The starting design is an 87-residue minibinder that lays three strands and a loop against a helix and neighbouring loops of its target, the PhnA protein from Verrucomicrobiae. All structures and binding effects described here come from computation, and none has been measured.

Target sequence: MAALQSFGKDLARRAKSKCELCERAGEKLRIFEVPPEQRDPDMGRCLLLCGRCYEQADEPRRFQPGEHWRVLAGMAWSEIPMVQVMAVRLLRRQQDTQAWAREALATLDLEEEMETLVTECV

Starting design: MKTFKTAEELNEYIESYEFNGENLYEVEESPDTDENGEVIGKAFTLWIYDPDNKDEDGNPQFDGPYSHYSKTLEEVLAFLKEYIESQ

In silico complex, binder last:
Amino acid sequence: MAALQSFGKDLARRAKSKCELCERAGEKLRIFEVPPEQRDPDMGRCLLLCGRCYEQADEPRRFQPGEHWRVLAGMAWSEIPMVQVMAVRLLRRQQDTQAWAREALATLDLEEEMETLVTECV
Amino acid sequence: MKTFKTAEELNEYIESYEFNGENLYEVEESPDTDENGEVIGKAFTLWIYDPDNKDEDGNPQFDGPYSHYSKTLEEVLAFLKEYIESQ
Repeated sequence: MAALQSFGKDLARRAKSKCELCERAGEKLRIFEVPPEQRDPDMGRCLLLCGRCYEQADEPRRFQPGEHWRVLAGMAWSEIPMVQVMAVRLLRRQQDTQAWAREALATLDLEEEMETLVTECV
Repeated sequence: MKTFKTAEELNEYIESYEFNGENLYEVEESPDTDENGEVIGKAFTLWIYDPDNKDEDGNPQFDGPYSHYSKTLEEVLAFLKEYIESQ
């Protein structure tokens, strides 16, 4: 039995059955391990994502800047650490091309510990 | 129209009525929480299991399939009926 699958219900409860980045509901969600990969499974390092968010977060070359991600301006304030980490990382990927991403980032004042988590991987 | 006061009542209805006995559907009471994670009431989660995804003991397991969060049991049942009709 894979340890990640054992997190599925608890992640869905935390997420209220919605994608934890874009809040899409009504479709199958996937367990995403926030990089860098941990040696041991850790639910605190996981997000529950829709297929679109999963593929774009998992494969930087498939990332598509744009309007889909405007919700991250709010998600960057999440009290769920890995939601905040991924929201900030994905906003930073867009700051050179999307003025709203730069504006969202400018309003943030990350604690040093959170900044460390965000920059562990890009 | 049938109404329910608890997730247990809805689960009994689902088992005994028109949805068959494969135990693919489970309704669970969940906390209704605000944006700070504080519990403000009760809500419900419908789990929809994949019959082909089972653990070592042959029990259904959840590995990211469908679930649905609703604030009322009536909404859960409505969603389930629509889901079943779409299958």

On the binder's first strand, Glu26 and Glu28 form salt bridges with target Lys9 and Arg13, respectively, and Thr33 hydrogen-bonds to target Lys16. On the second, Trp47 rests against target Lys9, Ala12 and Arg13, while Tyr49 hydrogen-bonds to that same lysine. The following loop sets Phe62 against target Gly8 and Lys9, Asp63 against target Gln5, and Tyr66 against target Gly26 and Glu27. On the third strand, Ser67 hydrogen-bonds to target Ser17, and Tyr69 lies along target Lys16. This design is the initial reference; each variant is made from the reference and supersedes it only by improving on it.

Changing binder Trp47 to Gln and Gln61 to Trp is predicted to impair binding severely. No reliable binding mode emerges. Trp47 covers part of the target helix, whereas Gln61 has no steady contact, so loss of the aromatic surface is the likelier cause, though the replacements are not separated.

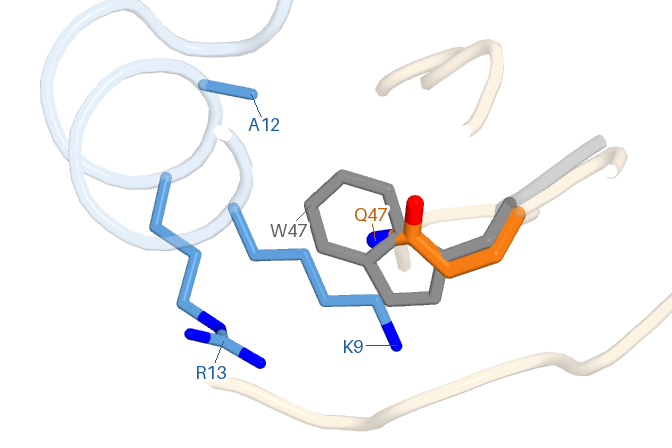
Trp47 to Gln, overlaid on the reference pose, with the old side chain gray, the new one orange and target Lys9, Ala12 and Arg13 blue. Only one of the repeated predictions is pictured each time, with dashes for its possible hydrogen bonds; the description keeps to bonds found in a majority of the models.

With Tyr66 to Asn and Tyr69 to Trp, predicted affinity is about the same, and the reference stays. Asn66 gives up the contacts with target Gly26 and Glu27, while Trp69 keeps a ring against target Lys16. That lysine loses a hydrogen bond to binder Thr33 but gains a salt bridge with binder Asp32, so gains and losses may cancel.

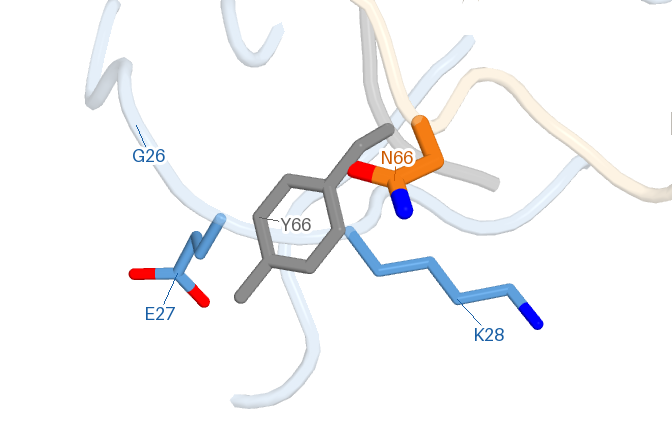
Tyr66 to Asn, beside target Gly26, Glu27 and Lys28.

Tyr49 to Leu, paired with Asp55 to Asn, is strongly disfavored by the calculation. The binder can no longer be placed with confidence. Leucine cannot reproduce the tyrosine's hydrogen bond to target Lys9, and Asp55 has no steady contact to lose, but these facts alone do not establish the cause.

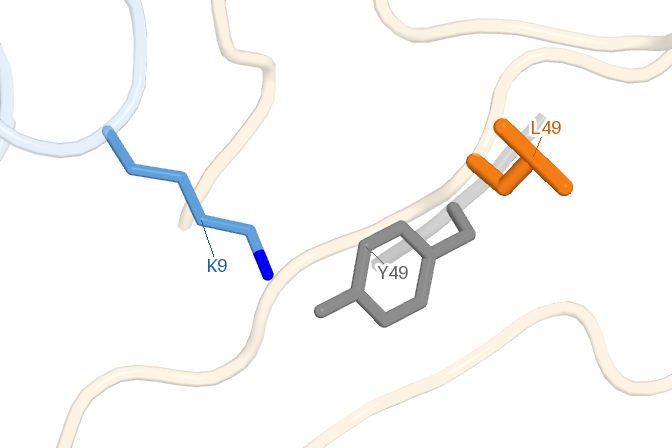
Tyr49 to Leu, with target Lys9.

For Trp47 to Phe with Asp63 to Ser, predicted affinity is lower. The smaller ring still meets target Lys9 but no longer covers Ala12 and Arg13. Ser63 only grazes target Gln5 and Ile31, where aspartate rests against the glutamine. Shrinking both side chains probably leaves the interface less well filled.

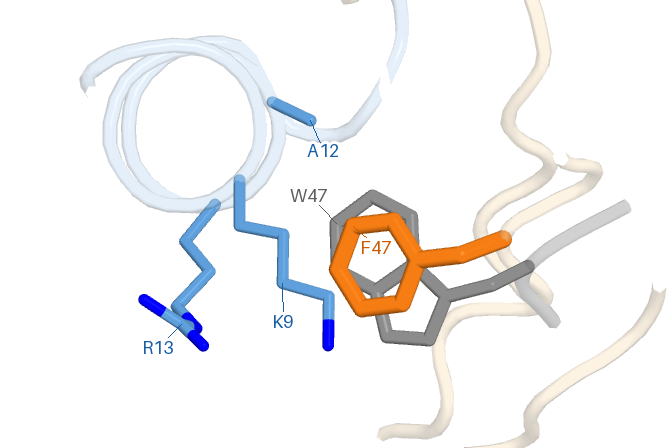
Trp47 to Phe, facing target Lys9, Ala12 and Arg13.

The variant carrying Phe62 to Ser and Tyr66 to Gly is predicted to impair binding. Ser62 keeps contact with target Lys9 but loses Gly8, and Gly66 has no steady partner. The binder shifts, losing its Thr33 hydrogen bonds while gaining a salt bridge to target Lys28 and a backbone hydrogen bond to target Leu29. These gains apparently fail to make up for the losses.

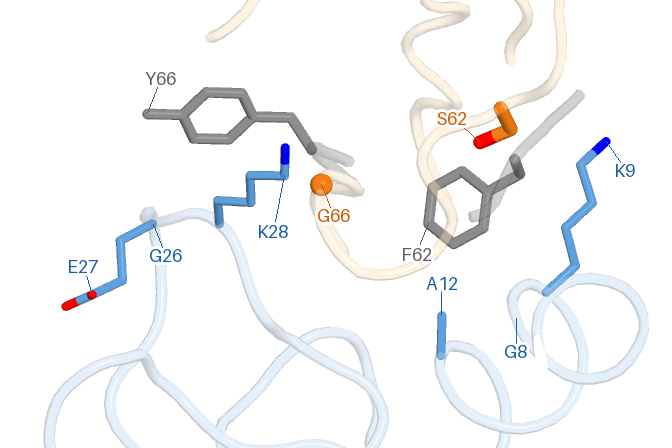
Phe62 to Ser and Tyr66 to Gly, with target Gly8, Lys9, Gly26 and Glu27.

Ser30 to Glu together with Pro65 to Gly is predicted to improve binding. Glu30 forms a salt bridge with target Arg13, where serine has no steady contact. Gly65 makes a backbone hydrogen bond with target Leu29, which proline only brushes; glycine's flexibility and free amide hydrogen plausibly help the backbones pair. Binder Glu28 adds a salt bridge to target Lys9 and binder Asp63 engages target Ile31, although Thr33 lets go of target Lys16. Neither replacement can be credited alone, and both enter the new reference.

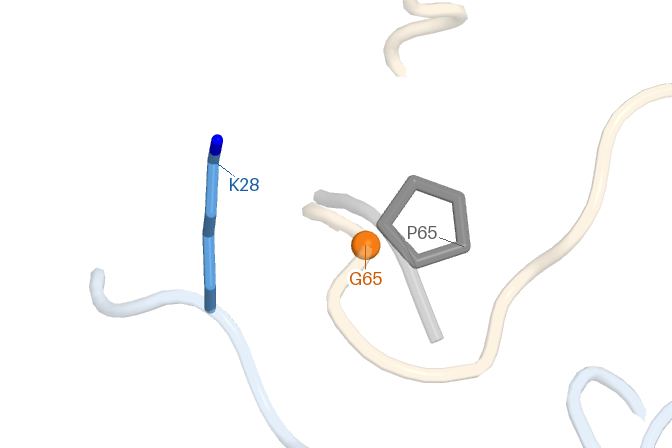
Pro65 to Gly, near target Lys28.

Replacing both loop residues in the pair Gln61 to His and Gly65 to Tyr is predicted to be very damaging. His61 loses the hydrogen bond that glutamine now makes to target Gln5. Tyr65 lies against target Lys9, and the backbone bonds from binder positions 64 and 65 to target Leu29 disappear. A bulky side chain here seems incompatible with that close approach.

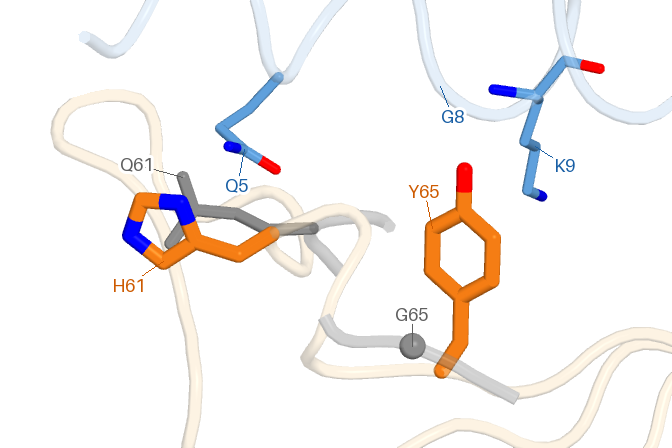
Gly65 to Tyr and Gln61 to His near target Gln5, Gly8 and Lys9, with the old binder overlaid on the new pose.

Trp47 to Phe, this time with Asp63 to Phe, is favored by the calculation. Phe47 touches target Lys9 and Arg13 but not Ala12. Phe63 gives up a hydrogen bond to the backbone of target Ile31 and spreads across Leu4, Gln5 and Ile31, a largely nonpolar patch that should suit a ring better than a carboxylate. The contrast with the earlier Ser63 variant points to position 63, although the backgrounds also differ. Both phenylalanines are carried forward.

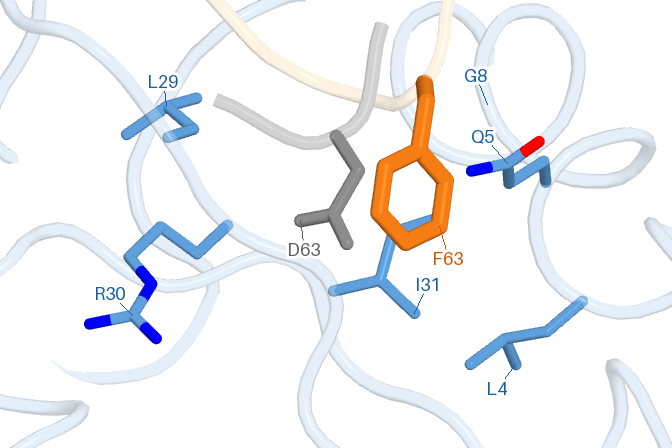
Asp63 to Phe, among target Leu4, Gln5, Gly8 and Ile31.

After Tyr66 to Phe and Tyr69 to Leu, predicted affinity is much lower. The ring at 66 moves from target Glu27 and Lys28 to Gly26 and Glu27, and Leu69 still touches target Lys16. A backbone hydrogen bond between binder His68 and target Ser17, acquired in the current reference, is lost. A ring at 69 may help seat the third strand, but these modest changes hardly explain so large an effect.

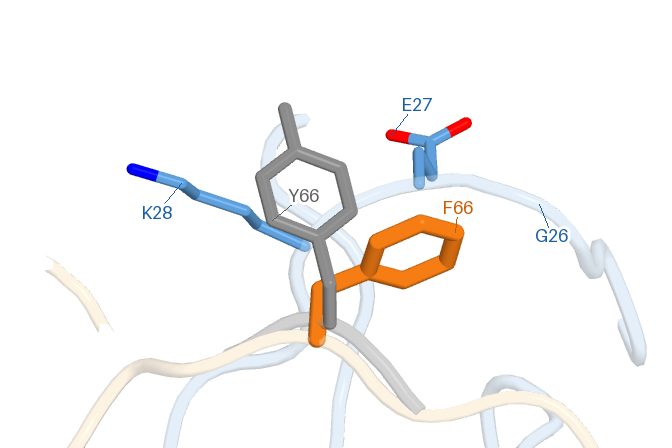
Tyr66 to Phe, beside target Gly26, Glu27 and Lys28.

Gly64 to Met combined with His68 to Arg is predicted to impair binding greatly. Glycine lies lightly against target Gly8, Leu29, Ile31 and Leu48, whereas methionine reaches to Arg30. Arg68 loses the hydrogen bond to target Ser17. Crowding in the loop, disturbance of the strand, or both could be responsible.

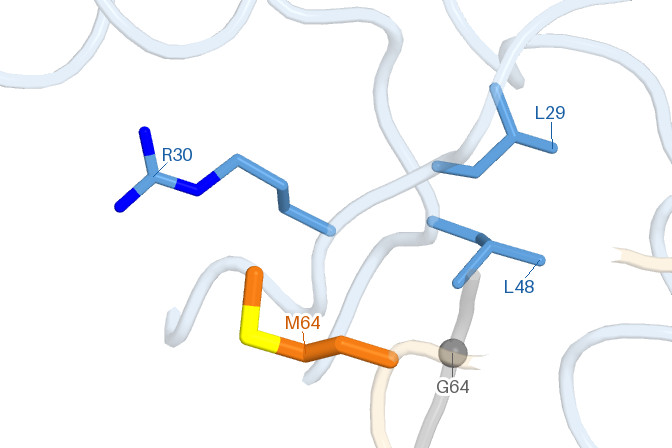
Gly64 to Met, with target Leu29, Arg30 and Leu48.

Phe47 to Ala with Phe63 to Tyr is heavily disfavored by the calculation, which finds no dependable arrangement of the complex. Alanine removes the ring that meets target Lys9 and Arg13, while tyrosine adds a hydroxyl to the ring facing target Leu4 and Ile31. Either could weaken nonpolar contact.

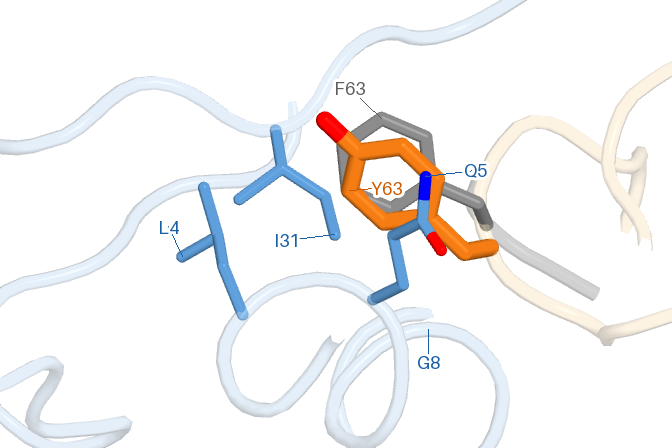
Phe63 to Tyr, overlaid on the reference pose beside target Leu4, Gln5, Gly8 and Ile31.

When the replacements are Phe47 to Gly and Phe63 to Asp, predicted affinity is far lower, and the binder's placement is uncertain. Aspartate at 63 is compatible with the earlier references, so suspicion falls more on glycine, which strips away the side chain at 47 and generally destabilizes strands.

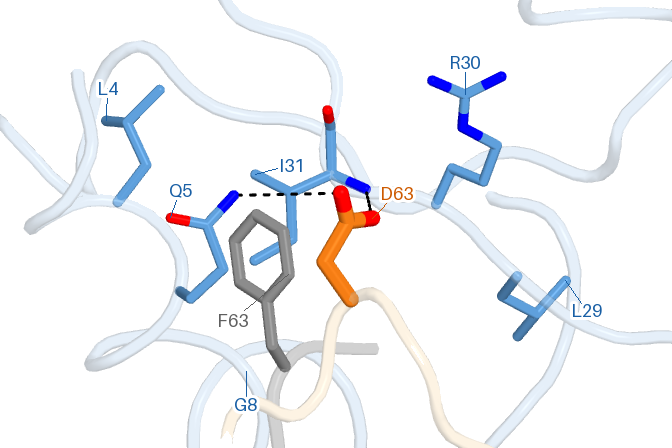
Phe63 to Asp, among target Leu4, Gln5, Gly8 and Ile31.

The combination of Tyr66 to Trp and Ser67 to Tyr is predicted to be highly damaging. No trustworthy bound structure results. In the reference, Tyr66 meets target Glu27 and Lys28, and the small Ser67 hydrogen-bonds to target Ser17. Enlarging both may hold the binder away from these target loops.

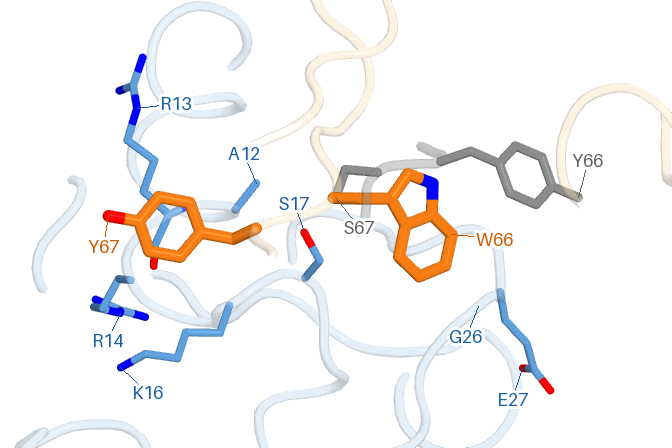
Ser67 to Tyr and Tyr66 to Trp, overlaid on the reference pose near target Lys16, Ser17, Gly26 and Glu27.

With Gly64 to Leu and Phe79 to Leu, predicted affinity is sharply lower. Leu64 settles against target Gly8 and Ile31, but binder Phe63 loses target Leu4 and Gln5, and binder His68 loses its bond to target Ser17. Leu79 gives up a faint contact with target Gly26. As with methionine, bulk at 64 may gain contact at the expense of the surrounding fit.

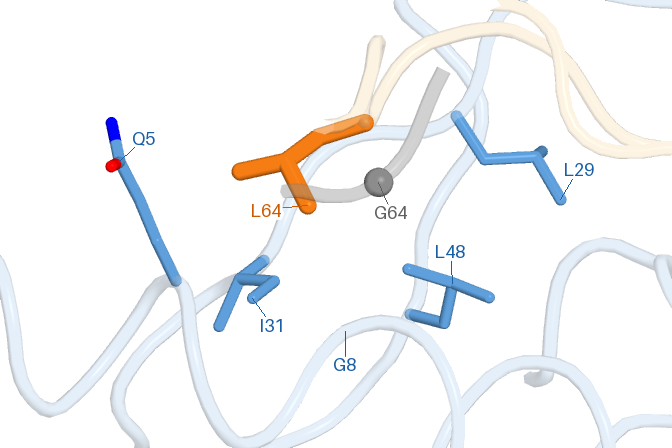
Gly64 to Leu, with target Gln5, Gly8, Leu29, Ile31 and Leu48.

Tyr49 to Met plus Tyr69 to Gly is predicted to impair binding markedly. Met49 scarcely reaches target Lys9, the tyrosine's hydrogen-bond partner. Gly69 leaves target Lys16 without its ring contact, and the bond from binder His68 to target Ser17 again disappears. The parallel with Leu69 supports a role for an aromatic residue there, without isolating it.

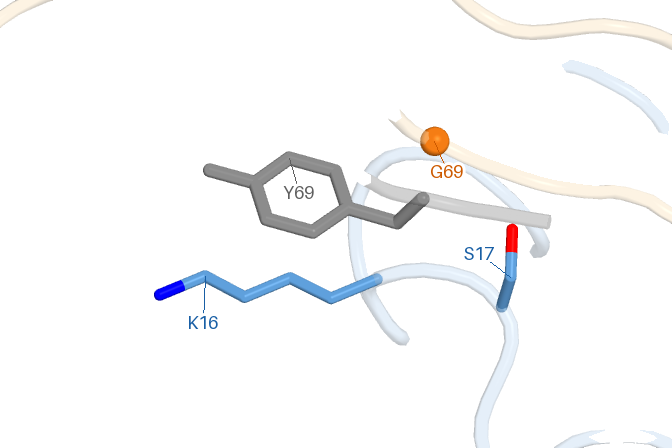
Tyr69 to Gly, beside target Lys16 and Ser17.

Tyr49 to Lys with Asn53 to His is predicted to be tolerated, with no clear gain, so the reference stands. Lys49 loses the hydrogen bond to target Lys9, and position 53 has no steady contact before or after. New contacts from binder Glu28 to target Lys9 and from binder Phe62 to target Ala12 may compensate. Loss of the Tyr49 hydrogen bond is therefore unlikely to explain the Leu49 and Met49 variants by itself.

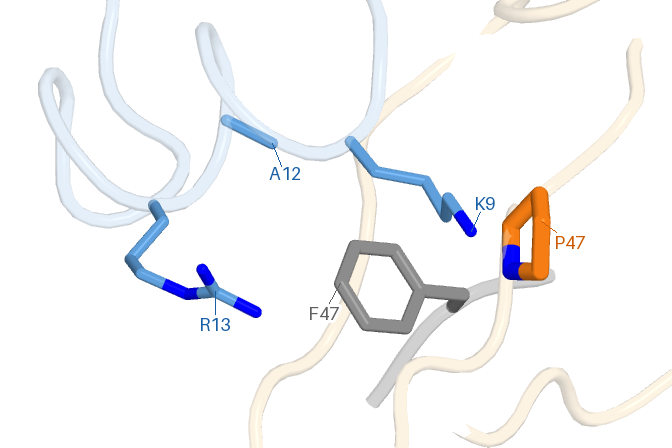
Phe47 to Pro, facing target Lys9, Ala12 and Arg13.

Phe47 to Pro with Glu85 to Lys, tried on the same reference just before the Lys49 variant, is strongly disfavored by the calculation. The complex has no convincing geometry. Proline removes the ring against target Lys9 and Arg13 and is likely to distort the strand. Binder Glu85 has no steady target contact, though reversing its charge could also contribute.

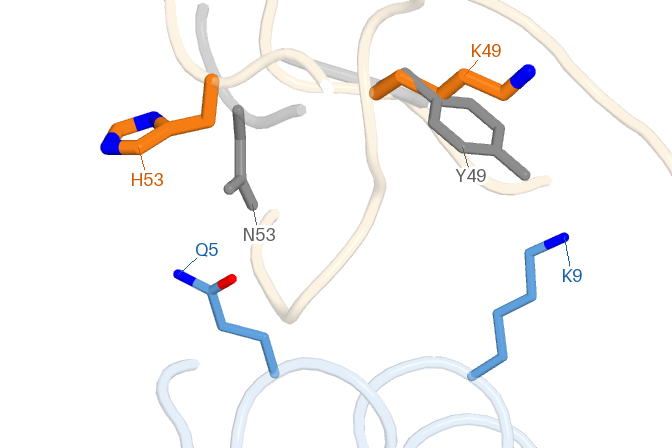
Tyr49 to Lys and Asn53 to His, with target Gln5 and Lys9.

For Asn53 to Asp together with Tyr66 to Ile, predicted affinity is higher. Ile66 keeps contact with target Lys28 while releasing Glu27, and binder Glu28 comes to lie against target Lys9. Asp53 has no steady partner, though its charge may complement the basic target face. The contacts do not clearly explain the gain. Both replacements are kept.

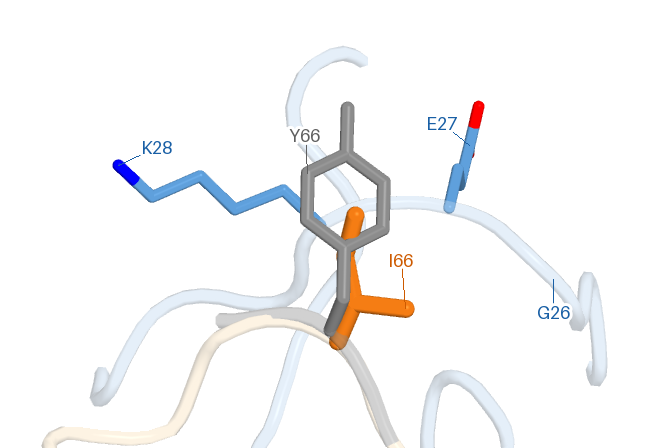
Tyr66 to Ile, beside target Gly26, Glu27 and Lys28.

This variant is the best overall, with a confidently modelled interface and a predicted affinity far higher than that of the starting design. It carries Ser30 to Glu, Trp47 to Phe, Asn53 to Asp, Asp63 to Phe, Pro65 to Gly and Tyr66 to Ile.

Final design: MKTFKTAEELNEYIESYEFNGENLYEVEEEPDTDENGEVIGKAFTLFIYDPDDKDEDGNPQFFGGISHYSKTLEEVLAFLKEYIESQ

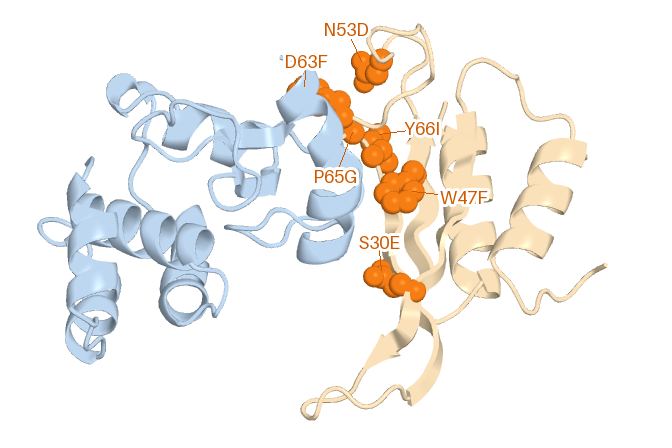
The final complex, with the target pale blue, the binder pale orange and side chains that differ from the start as orange spheres.

Because replacements come in pairs, preferences at single positions remain inferences. The predictions favor an acidic first strand, with binder Glu26, Glu28 and Glu30 facing target Lys9 and Arg13. They favor aromatic rings at binder positions 47, 62 and 63 along the target helix, and at 69 against target Lys16. Glycines at 64 and 65 appear to let the binder backbone pair with target Leu29, while Ser67 and the adjoining strand hydrogen-bond to target Ser17. Binder positions 49 and 66 need not be aromatic: lysine is accepted at the former, and isoleucine at the latter lies against target Lys28. The predictions argue against removing the ring at 47 or 69, and against adding bulk at 64, 65 or 67.